Biochemist: An arginine sits at the start of a helix in our target, the nucleotide exchange factor GrpE from Spirosoma, offering a binder both a positive charge and a long side chain to lie against. The binder is a nanobody, numbered sequentially rather than by an antibody scheme.

The target sequence: MRPLVDIANQVHALEKKAEKDKQAGSGYNRPLQRIRQALLELGVSYHSPDGERYSETRTDVEASVAGESTDNLTITQVIKPIVTINGQIVQAGIVIVESV

The starting nanobody: EVQLVESGGGLVQPGGSLTLSCAASGFTVDDYYMAWYRQAPGKKRELVAGINDDGKTVYMDSVKGRFTISRDNAKNSVYLQMNSLRAEDTAVYYCATILDDDDYGTYYYNPYELWGQGTLVTVSS

This is the structural model for those sequences.
Amino acid sequence: MRPLVDIANQVHALEKKAEKDKQAGSGYNRPLQRIRQALLELGVSYHSPDGERYSETRTDVEASVAGESTDNLTITQVIKPIVTINGQIVQAGIVIVESV
Amino acid sequence: EVQLVESGGGLVQPGGSLTLSCAASGFTVDDYYMAWYRQAPGKKRELVAGINDDGKTVYMDSVKGRFTISRDNAKNSVYLQMNSLRAEDTAVYYCATILDDDDYGTYYYNPYELWGQGTLVTVSS
């Protein structure tokens, strides 16, 4: 379980770095997609919830609020993804939320 | 041994500027979310600014346009440039991160927080 979570976290981090450097990062897209697919076949998936709404009722993420307002909170940064193994969340996402 | 050491705090007049530094050891700042928090007396600790491993930044509303977070990978350090300082910016400023749990003897993955000791910023006439 733990090594699969470690792999999922590192693949997610590589995807973020590849997206930051769009020119150089495009060469990594196919290898990263193949690794993601292999993980899925092992029953491991991860989800980066950037752009999703946040509410206190969601249990799949742990959030830090940037700012004073708690209205209309949106996930604007993902520190760790949501990791699921065989349909069960084994790592809650760690995220930053902001009022938008 | 992992460690964060803040420096650069001090006394400054309103409208002035300071640069805070956070030197990291035992890990590479480029690989982790790095953040500055602050805590004024009698108040809760609050997120001031953060920079993620992909370079995205976040700022609390009251510091946007005045504060800039950055990192220097060659010096393994994170900075907070604070401009147009106000009395309400007076606080102890902490550098913090979330590190990976490298203890493979545990069943669950347990990321943990690392905090520096803090540096005092006082904005007063």

How do they meet?

Structural biologist: The complexes are computed models, so every structure and outcome here is a prediction rather than a measurement. That arginine, target Arg2, is surrounded by the nanobody's CDR3. Binder Tyr33, Leu47 and Ile98 cover a hydrophobic strand surface that includes target Ile79, Ile94 and Ile96. CDR2 hydrogen-bonds to target Gln77 and Val78, and binder aspartates pair with target Lys16, Lys17 and Lys80. This design is our reference until a variant outranks it.

Biochemist: What happens with Asp30→Phe and Asp100→Asn?

Structural biologist: Predicted affinity is far lower. In the reference, binder Asp30 has a salt bridge and a backbone hydrogen bond to target Lys17, while binder Asp100 pairs with target Lys80. Both substitutions remove a negative charge facing a lysine, a plausible cost, but the variant cannot be placed reliably and neither change can be blamed alone.

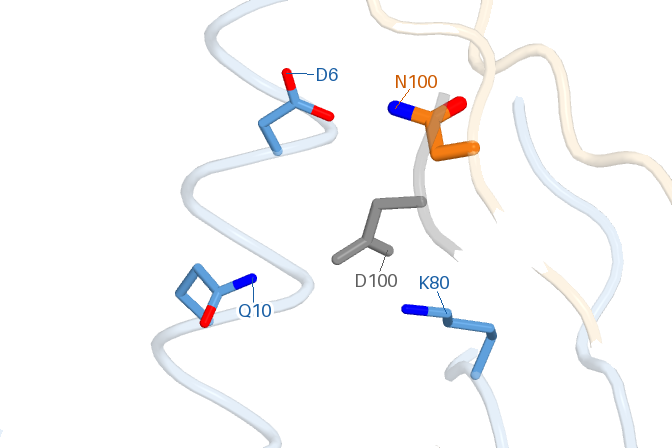
Asp100→Asn, with the old side chain in gray, the new one in orange, and target Asp6, Gln10 and Lys80 in blue. Here and below, any dashes link polar atoms that lie close in one sampled model; the text goes by what most predictions agree on, which may be fewer bonds.

Biochemist: And Ile98→Tyr with Tyr104→Asp, both in CDR3?

Structural biologist: The pair is predicted to be harmless but no real gain, so the reference stays. Binder Tyr98 covers target Ile79 and Ile94 as the isoleucine does. Binder Asp104 gives up the tyrosine's packing against target Arg2 and its hydrogen bond to Asp6. New contacts elsewhere, including binder Pro111 against target Ile94, may compensate.

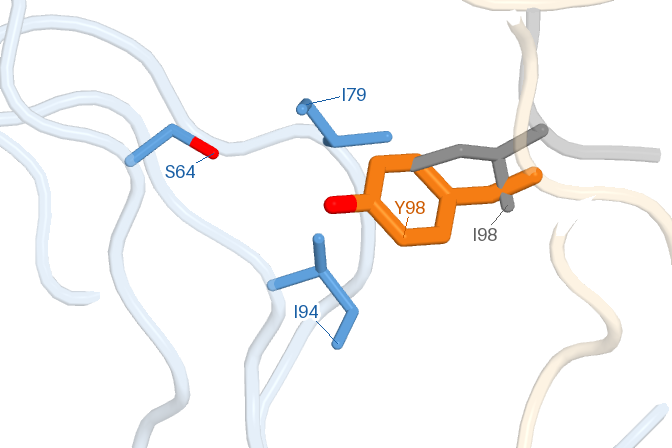
Ile98→Tyr beside target Ser64, Ile79 and Ile94.

Biochemist: Suppose Tyr104→Asp comes with Thr57→Leu instead?

Structural biologist: That variant ranks better and becomes the reference. Binder residue 57, in CDR2, bonds to target Gln77 through its backbone with either side chain, and Asp104 again has no stable partner. Binder Tyr108, Tyr109 and Pro111 gain contacts with target Val90, Asp6 and Gln91 respectively, while binder Lys64 loses its salt bridge to target Glu98. CDR3 may be settling differently, but the substituted residues' own contacts don't explain the gain.

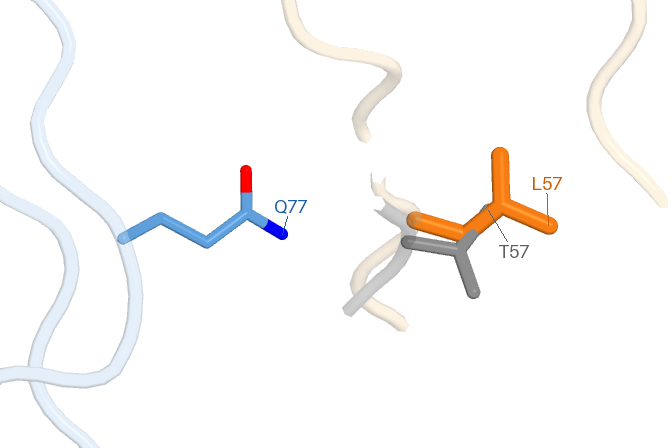
Thr57→Leu beside target Gln77.

Biochemist: What about Asn52→Leu and Tyr107→Asp?

Structural biologist: The modelled interface deteriorates. Binder Asn52, in CDR2, hydrogen-bonds to target Gln77 and the backbone of Val78. A leucine side chain cannot do that and merely rests against Gln77, and binder Leu57 loses its backbone bond too. Meanwhile, binder Tyr107 lies against target Met1, Gln88 and Val90, whereas aspartate only grazes Met1. Either loss could matter.

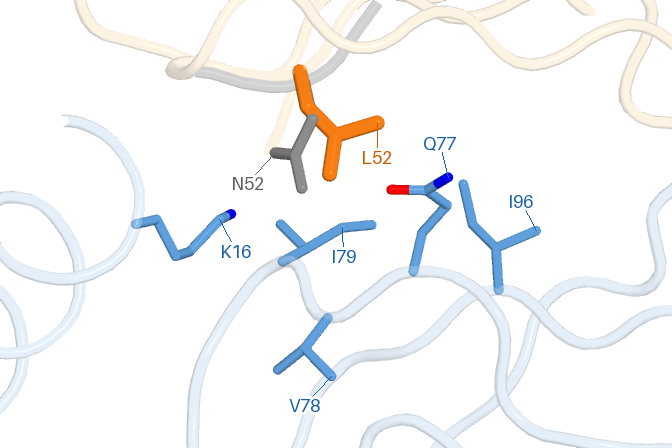
Asn52→Leu among target Lys16, Gln77, Val78, Ile79 and Ile96.

Biochemist: And Asn52→Leu paired with Asp54→Arg?

Structural biologist: This one is far inferior by the score, and no dependable binding arrangement emerges. Besides removing the asparagine's hydrogen-bonding group, it puts a positive charge where binder Asp54 lies against target Lys16. Repulsion is a reasonable inference, though there are no trustworthy new contacts to confirm it.

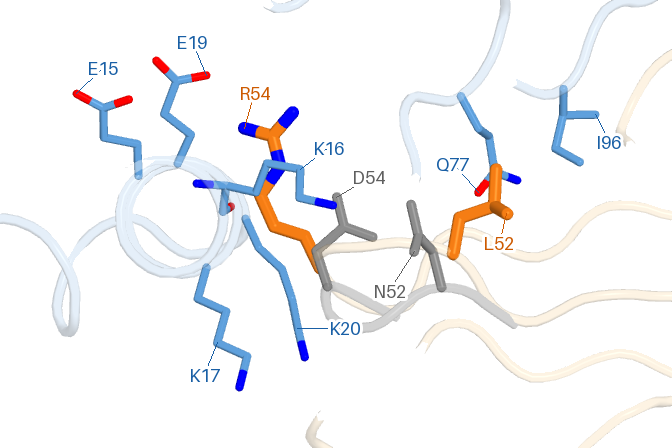
Asn52→Leu and Asp54→Arg laid onto the reference pose, near target Lys16, Lys17, Lys20 and Gln77.

Biochemist: How do Tyr33→Lys and Asp103→Leu fare?

Structural biologist: They rank far worse, leaving the nanobody's position uncertain. Binder Tyr33, in CDR1, covers target Ile79 and Ile96, a nonpolar surface poorly suited to lysine's charge. Binder Asp103 only brushes target Arg2, so I suspect the lost ring more, although the pair doesn't isolate it.

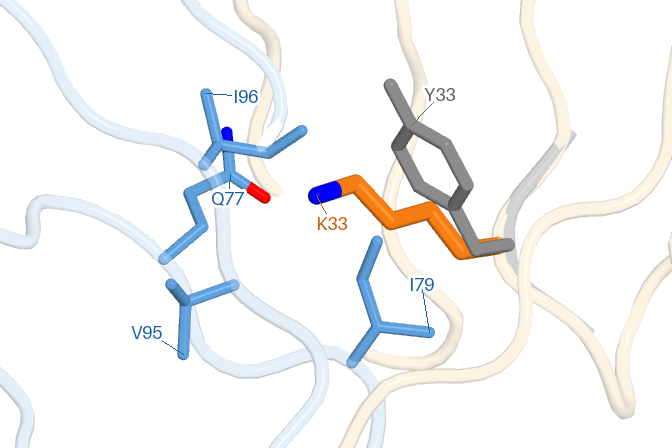
Tyr33→Lys laid onto the reference pose, with target Gln77, Ile79, Val95 and Ile96.

Biochemist: What do Asp53→Ile and Asn110→Gln do?

Structural biologist: Predicted affinity is higher, and both enter the reference. Binder residue 53 trades a salt bridge with target Lys16 for packing against Ala13, Lys16 and Lys17 on the target's helix. Lysines have long hydrocarbon stems, which can suit an isoleucine. Binder Asp54 takes over the salt bridge, and binder Asp30 regains its bonds to target Lys17. Neither side chain at binder position 110 makes a lasting contact, so the contacts point toward Ile53 without proving it responsible.

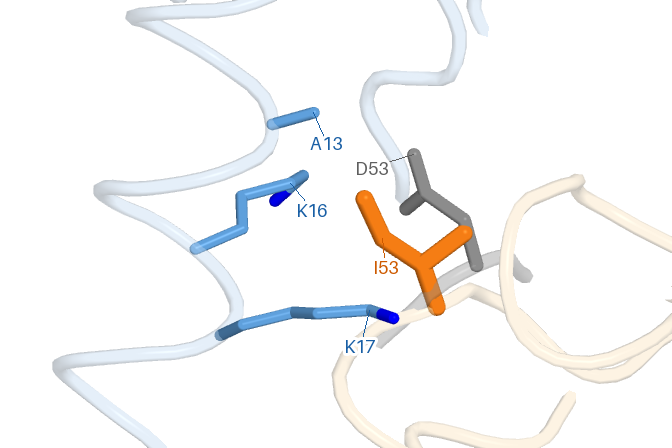
Asp53→Ile beside target Ala13, Lys16 and Lys17.

Biochemist: Then Ile53→Thr with Asp101→Pro?

Structural biologist: Together they are predicted to be very harmful, and the complex has no reliable geometry. Threonine offers the target's helix less nonpolar surface than isoleucine. Proline removes binder Asp101's salt bridge to target Arg2 and restricts the CDR3 backbone. Any of these might contribute.

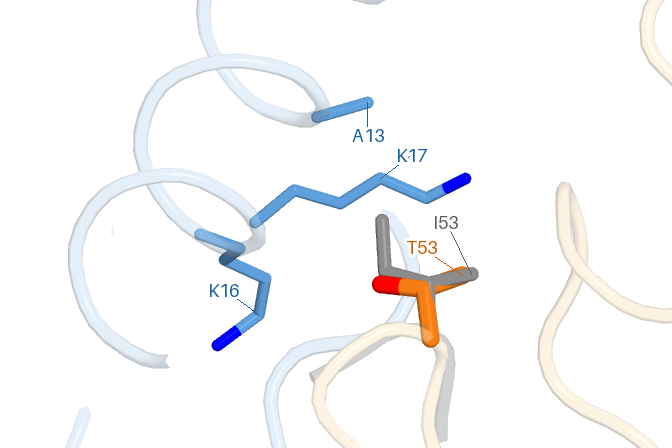
Ile53→Thr laid onto the reference pose, with target Ala13, Lys16 and Lys17.

Biochemist: What about Asp101→Arg and Tyr107→Glu?

Structural biologist: The modelled interface improves, making this the new reference. The substituted residues don't explain it directly: binder Arg101 loses the salt bridge and scarcely reaches target Arg2, and binder Glu107 loses the packing against target Met1. Their neighbors fill in, however. Binder Asp104 now pairs with Arg2, binder Tyr109 covers Met1, and framework Tyr37 hydrogen-bonds to target Ser64. The benefit may lie in that rearrangement, despite losses such as binder Lys56's salt bridge to target Asp50.

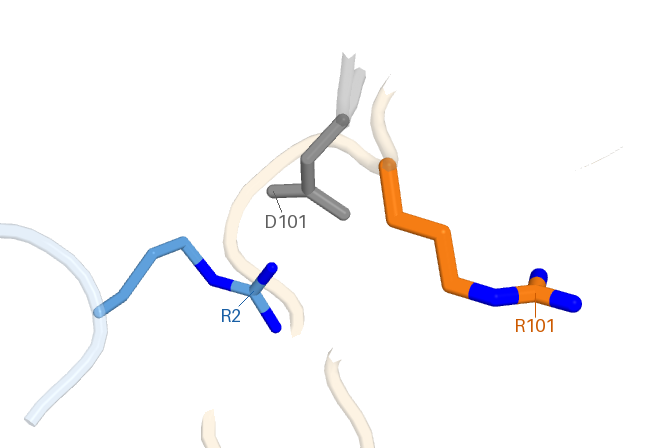
Asp101→Arg beside target Arg2.

Biochemist: And Tyr108→Gln with Gln110→Ile?

Structural biologist: That variant is inferior by the score. In the current reference, binder Gln110 lies against target Glu62 and Ala92 and hydrogen-bonds to the Ala92 backbone, while binder Tyr108's backbone bonds to target Arg2. Neither replacement holds a steady contact, and binder Asp104's salt bridge disappears. Isoleucine lacks the amide for the Ala92 bond, whereas the lost backbone bond at 108 suggests that the loop shifts.

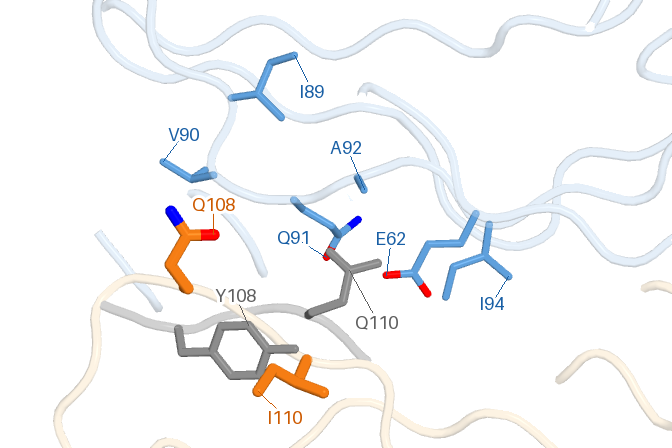
Gln110→Ile and Tyr108→Gln, with target residues including Glu62, Val90, Gln91 and Ala92.

Biochemist: How does Asn52→Glu with Asp100→Pro compare?

Structural biologist: It ranks far worse. Binder Glu52 finds a salt bridge with target Lys16 and touches Ile79, but the hydrogen bonds to target Gln77 and Val78 vanish. Binder Asp54 loses its own bridge to Lys16, so one ion pair simply replaces another. Binder Pro100 also forfeits the salt bridge to target Lys80, which probably adds to the cost.

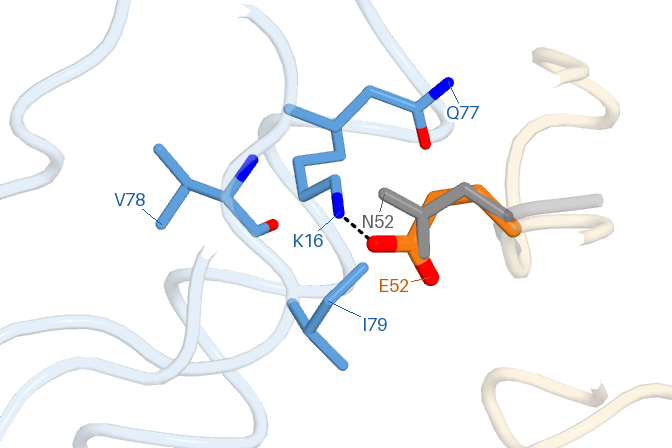
Asn52→Glu among target Lys16, Gln77, Val78 and Ile79.

Biochemist: What follows from Tyr33→Gly and Asp102→Asn?

Structural biologist: Much lower predicted affinity, with no well-defined placement. Glycine leaves no side chain to cover target Ile79 and Ile96, while binder Asp102 has only a glancing contact with target Arg2 to lose. As with lysine at position 33, the missing ring is the likelier cause.

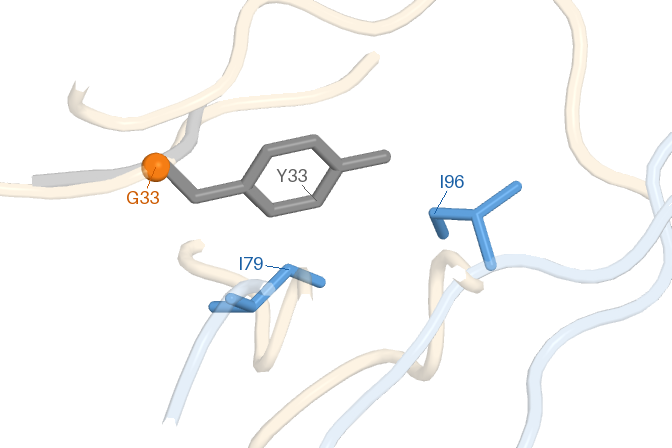
Tyr33→Gly laid onto the reference pose, with target Ile79 and Ile96.

Biochemist: And Ile53→Glu with Gln110→Tyr?

Structural biologist: The modelled interface deteriorates sharply. Binder Glu53 exchanges packing against target Ala13 for a salt bridge to Lys16. Binder Tyr110 lies against target Arg2 and Val5 instead of Glu62 and Ala92. Binder Asn52 also loses its hydrogen bonds, which suggests that the new contacts come at the price of the nanobody's overall seating.

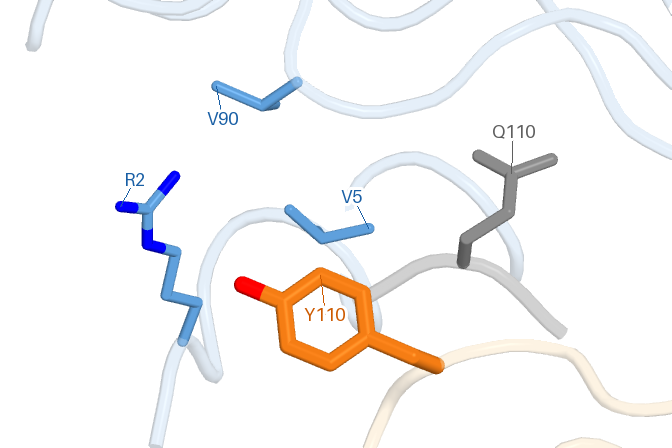
Gln110→Tyr near target Arg2, Val5 and Val90, with the reference binder laid onto the variant's pose.

Biochemist: What about Asp54→Ser and Lys56→Arg, both in CDR2?

Structural biologist: They are predicted to be strongly harmful, and no credible docking results. Binder Asp54 lies against target Lys16 and Lys20, with a salt bridge to Lys16 that serine cannot make. Binder Lys56 bonds to the backbone of target Thr76 and rests on Gln77. Arginine keeps the charge, but its broader tip may fit differently.

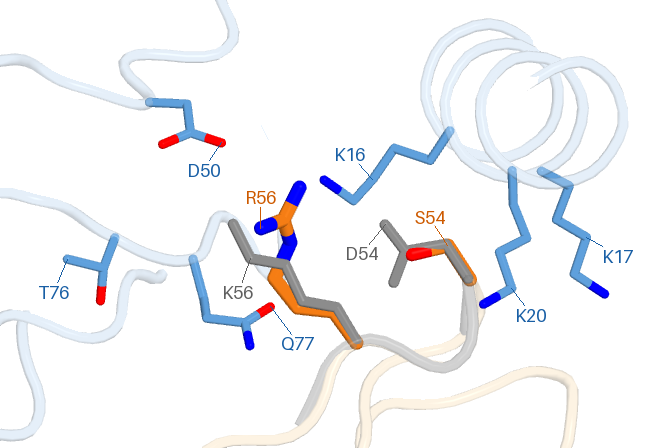
Lys56→Arg and Asp54→Ser laid onto the reference pose, near target Lys16, Lys20, Thr76 and Gln77.

Biochemist: Suppose Asn52→Leu is combined with Pro111→Ser?

Structural biologist: The variant is far inferior by the score. Binder Leu52 again touches target Gln77 without hydrogen-bonding, and binder Leu57 again loses its backbone bond. In CDR3, Pro111 nestles against target Lys80, Gln91 and Ile94, whereas serine only skims Lys80 and Ile94. Both the ring's packing and its rigidity may be missed.

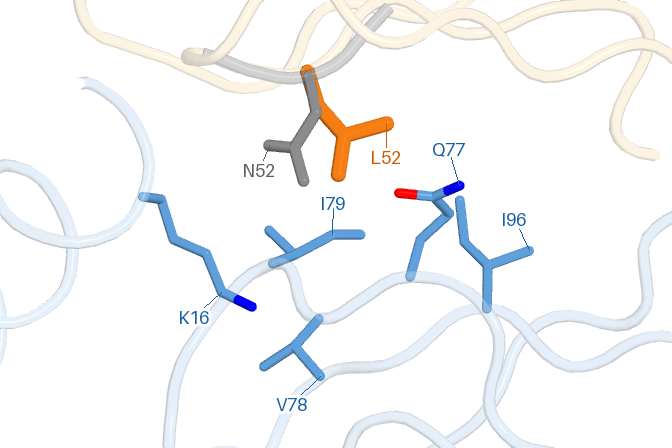
Asn52→Leu with target Lys16, Gln77, Val78, Ile79 and Ile96.

Biochemist: And Val58→Leu with Ile98→Leu?

Structural biologist: Predicted affinity is far lower, and the binding position becomes uncertain. Binder Val58 makes only marginal contacts, while binder Ile98 sits on target Ile79 and Ile94. Both substitutions preserve hydrophobicity and change branching. Yet tyrosine at 98 is tolerated in an earlier variant, so I cannot say isoleucine is required. The contacts don't explain so large a drop.

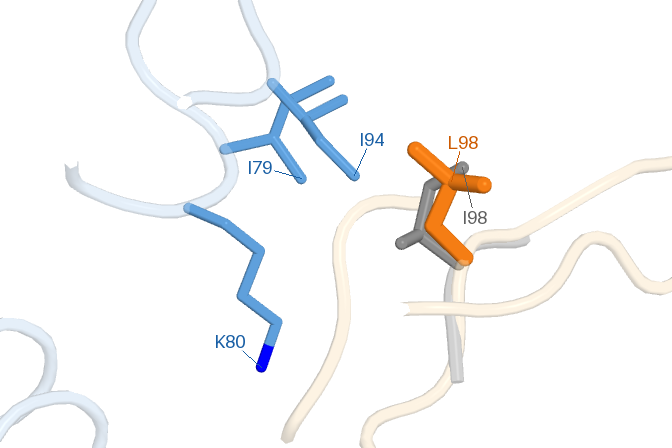
Ile98→Leu laid onto the reference pose, with target Ile79, Lys80 and Ile94.

Biochemist: Which design comes out best overall?

Structural biologist: The one carrying Asp53→Ile, Thr57→Leu, Asp101→Arg, Tyr104→Asp, Tyr107→Glu and Asn110→Gln. It ranks far better than the start, and its interface is modelled with confidence.

Its sequence: EVQLVESGGGLVQPGGSLTLSCAASGFTVDDYYMAWYRQAPGKKRELVAGINIDGKLVYMDSVKGRFTISRDNAKNSVYLQMNSLRAEDTAVYYCATILDRDDDGTEYYQPYELWGQGTLVTVSS

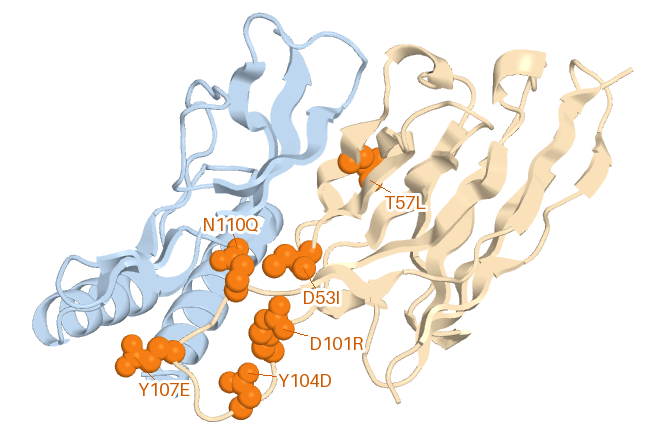
The whole final complex, with the target in pale blue, the binder in pale orange, and side chains that differ from the start as orange spheres.

Biochemist: So what does this target want from a binder?

Structural biologist: The substitutions come in pairs, so preferences at single positions are inferences. The predictions favor nonpolar cover over target Ile79, Ile94 and Ile96, supplied by an aromatic ring at binder position 33, a well-fitting hydrophobic side chain at 98 and proline at 111. They favor amides where target backbone is available, with binder Asn52 at Val78 and binder Gln110 at Ala92. In CDR2 they also favor a hydrophobic residue at 53, against target Ala13, and lysine at 56, beside target Thr76.

Around that core, they favor acids facing the target's positive charges: binder Asp30 and Asp31 at Lys17, Asp54 at Lys16, Asp100 at Lys80, and Asp103 and Asp104 at Arg2, with binder Tyr109 packed alongside. The acid serving target Arg2 can apparently move within CDR3. The predictions disfavor stripping the ring from binder position 33, removing the acids at 30, 54 or 100, and giving up Asn52's hydrogen bonds, even in exchange for new packing or a salt bridge.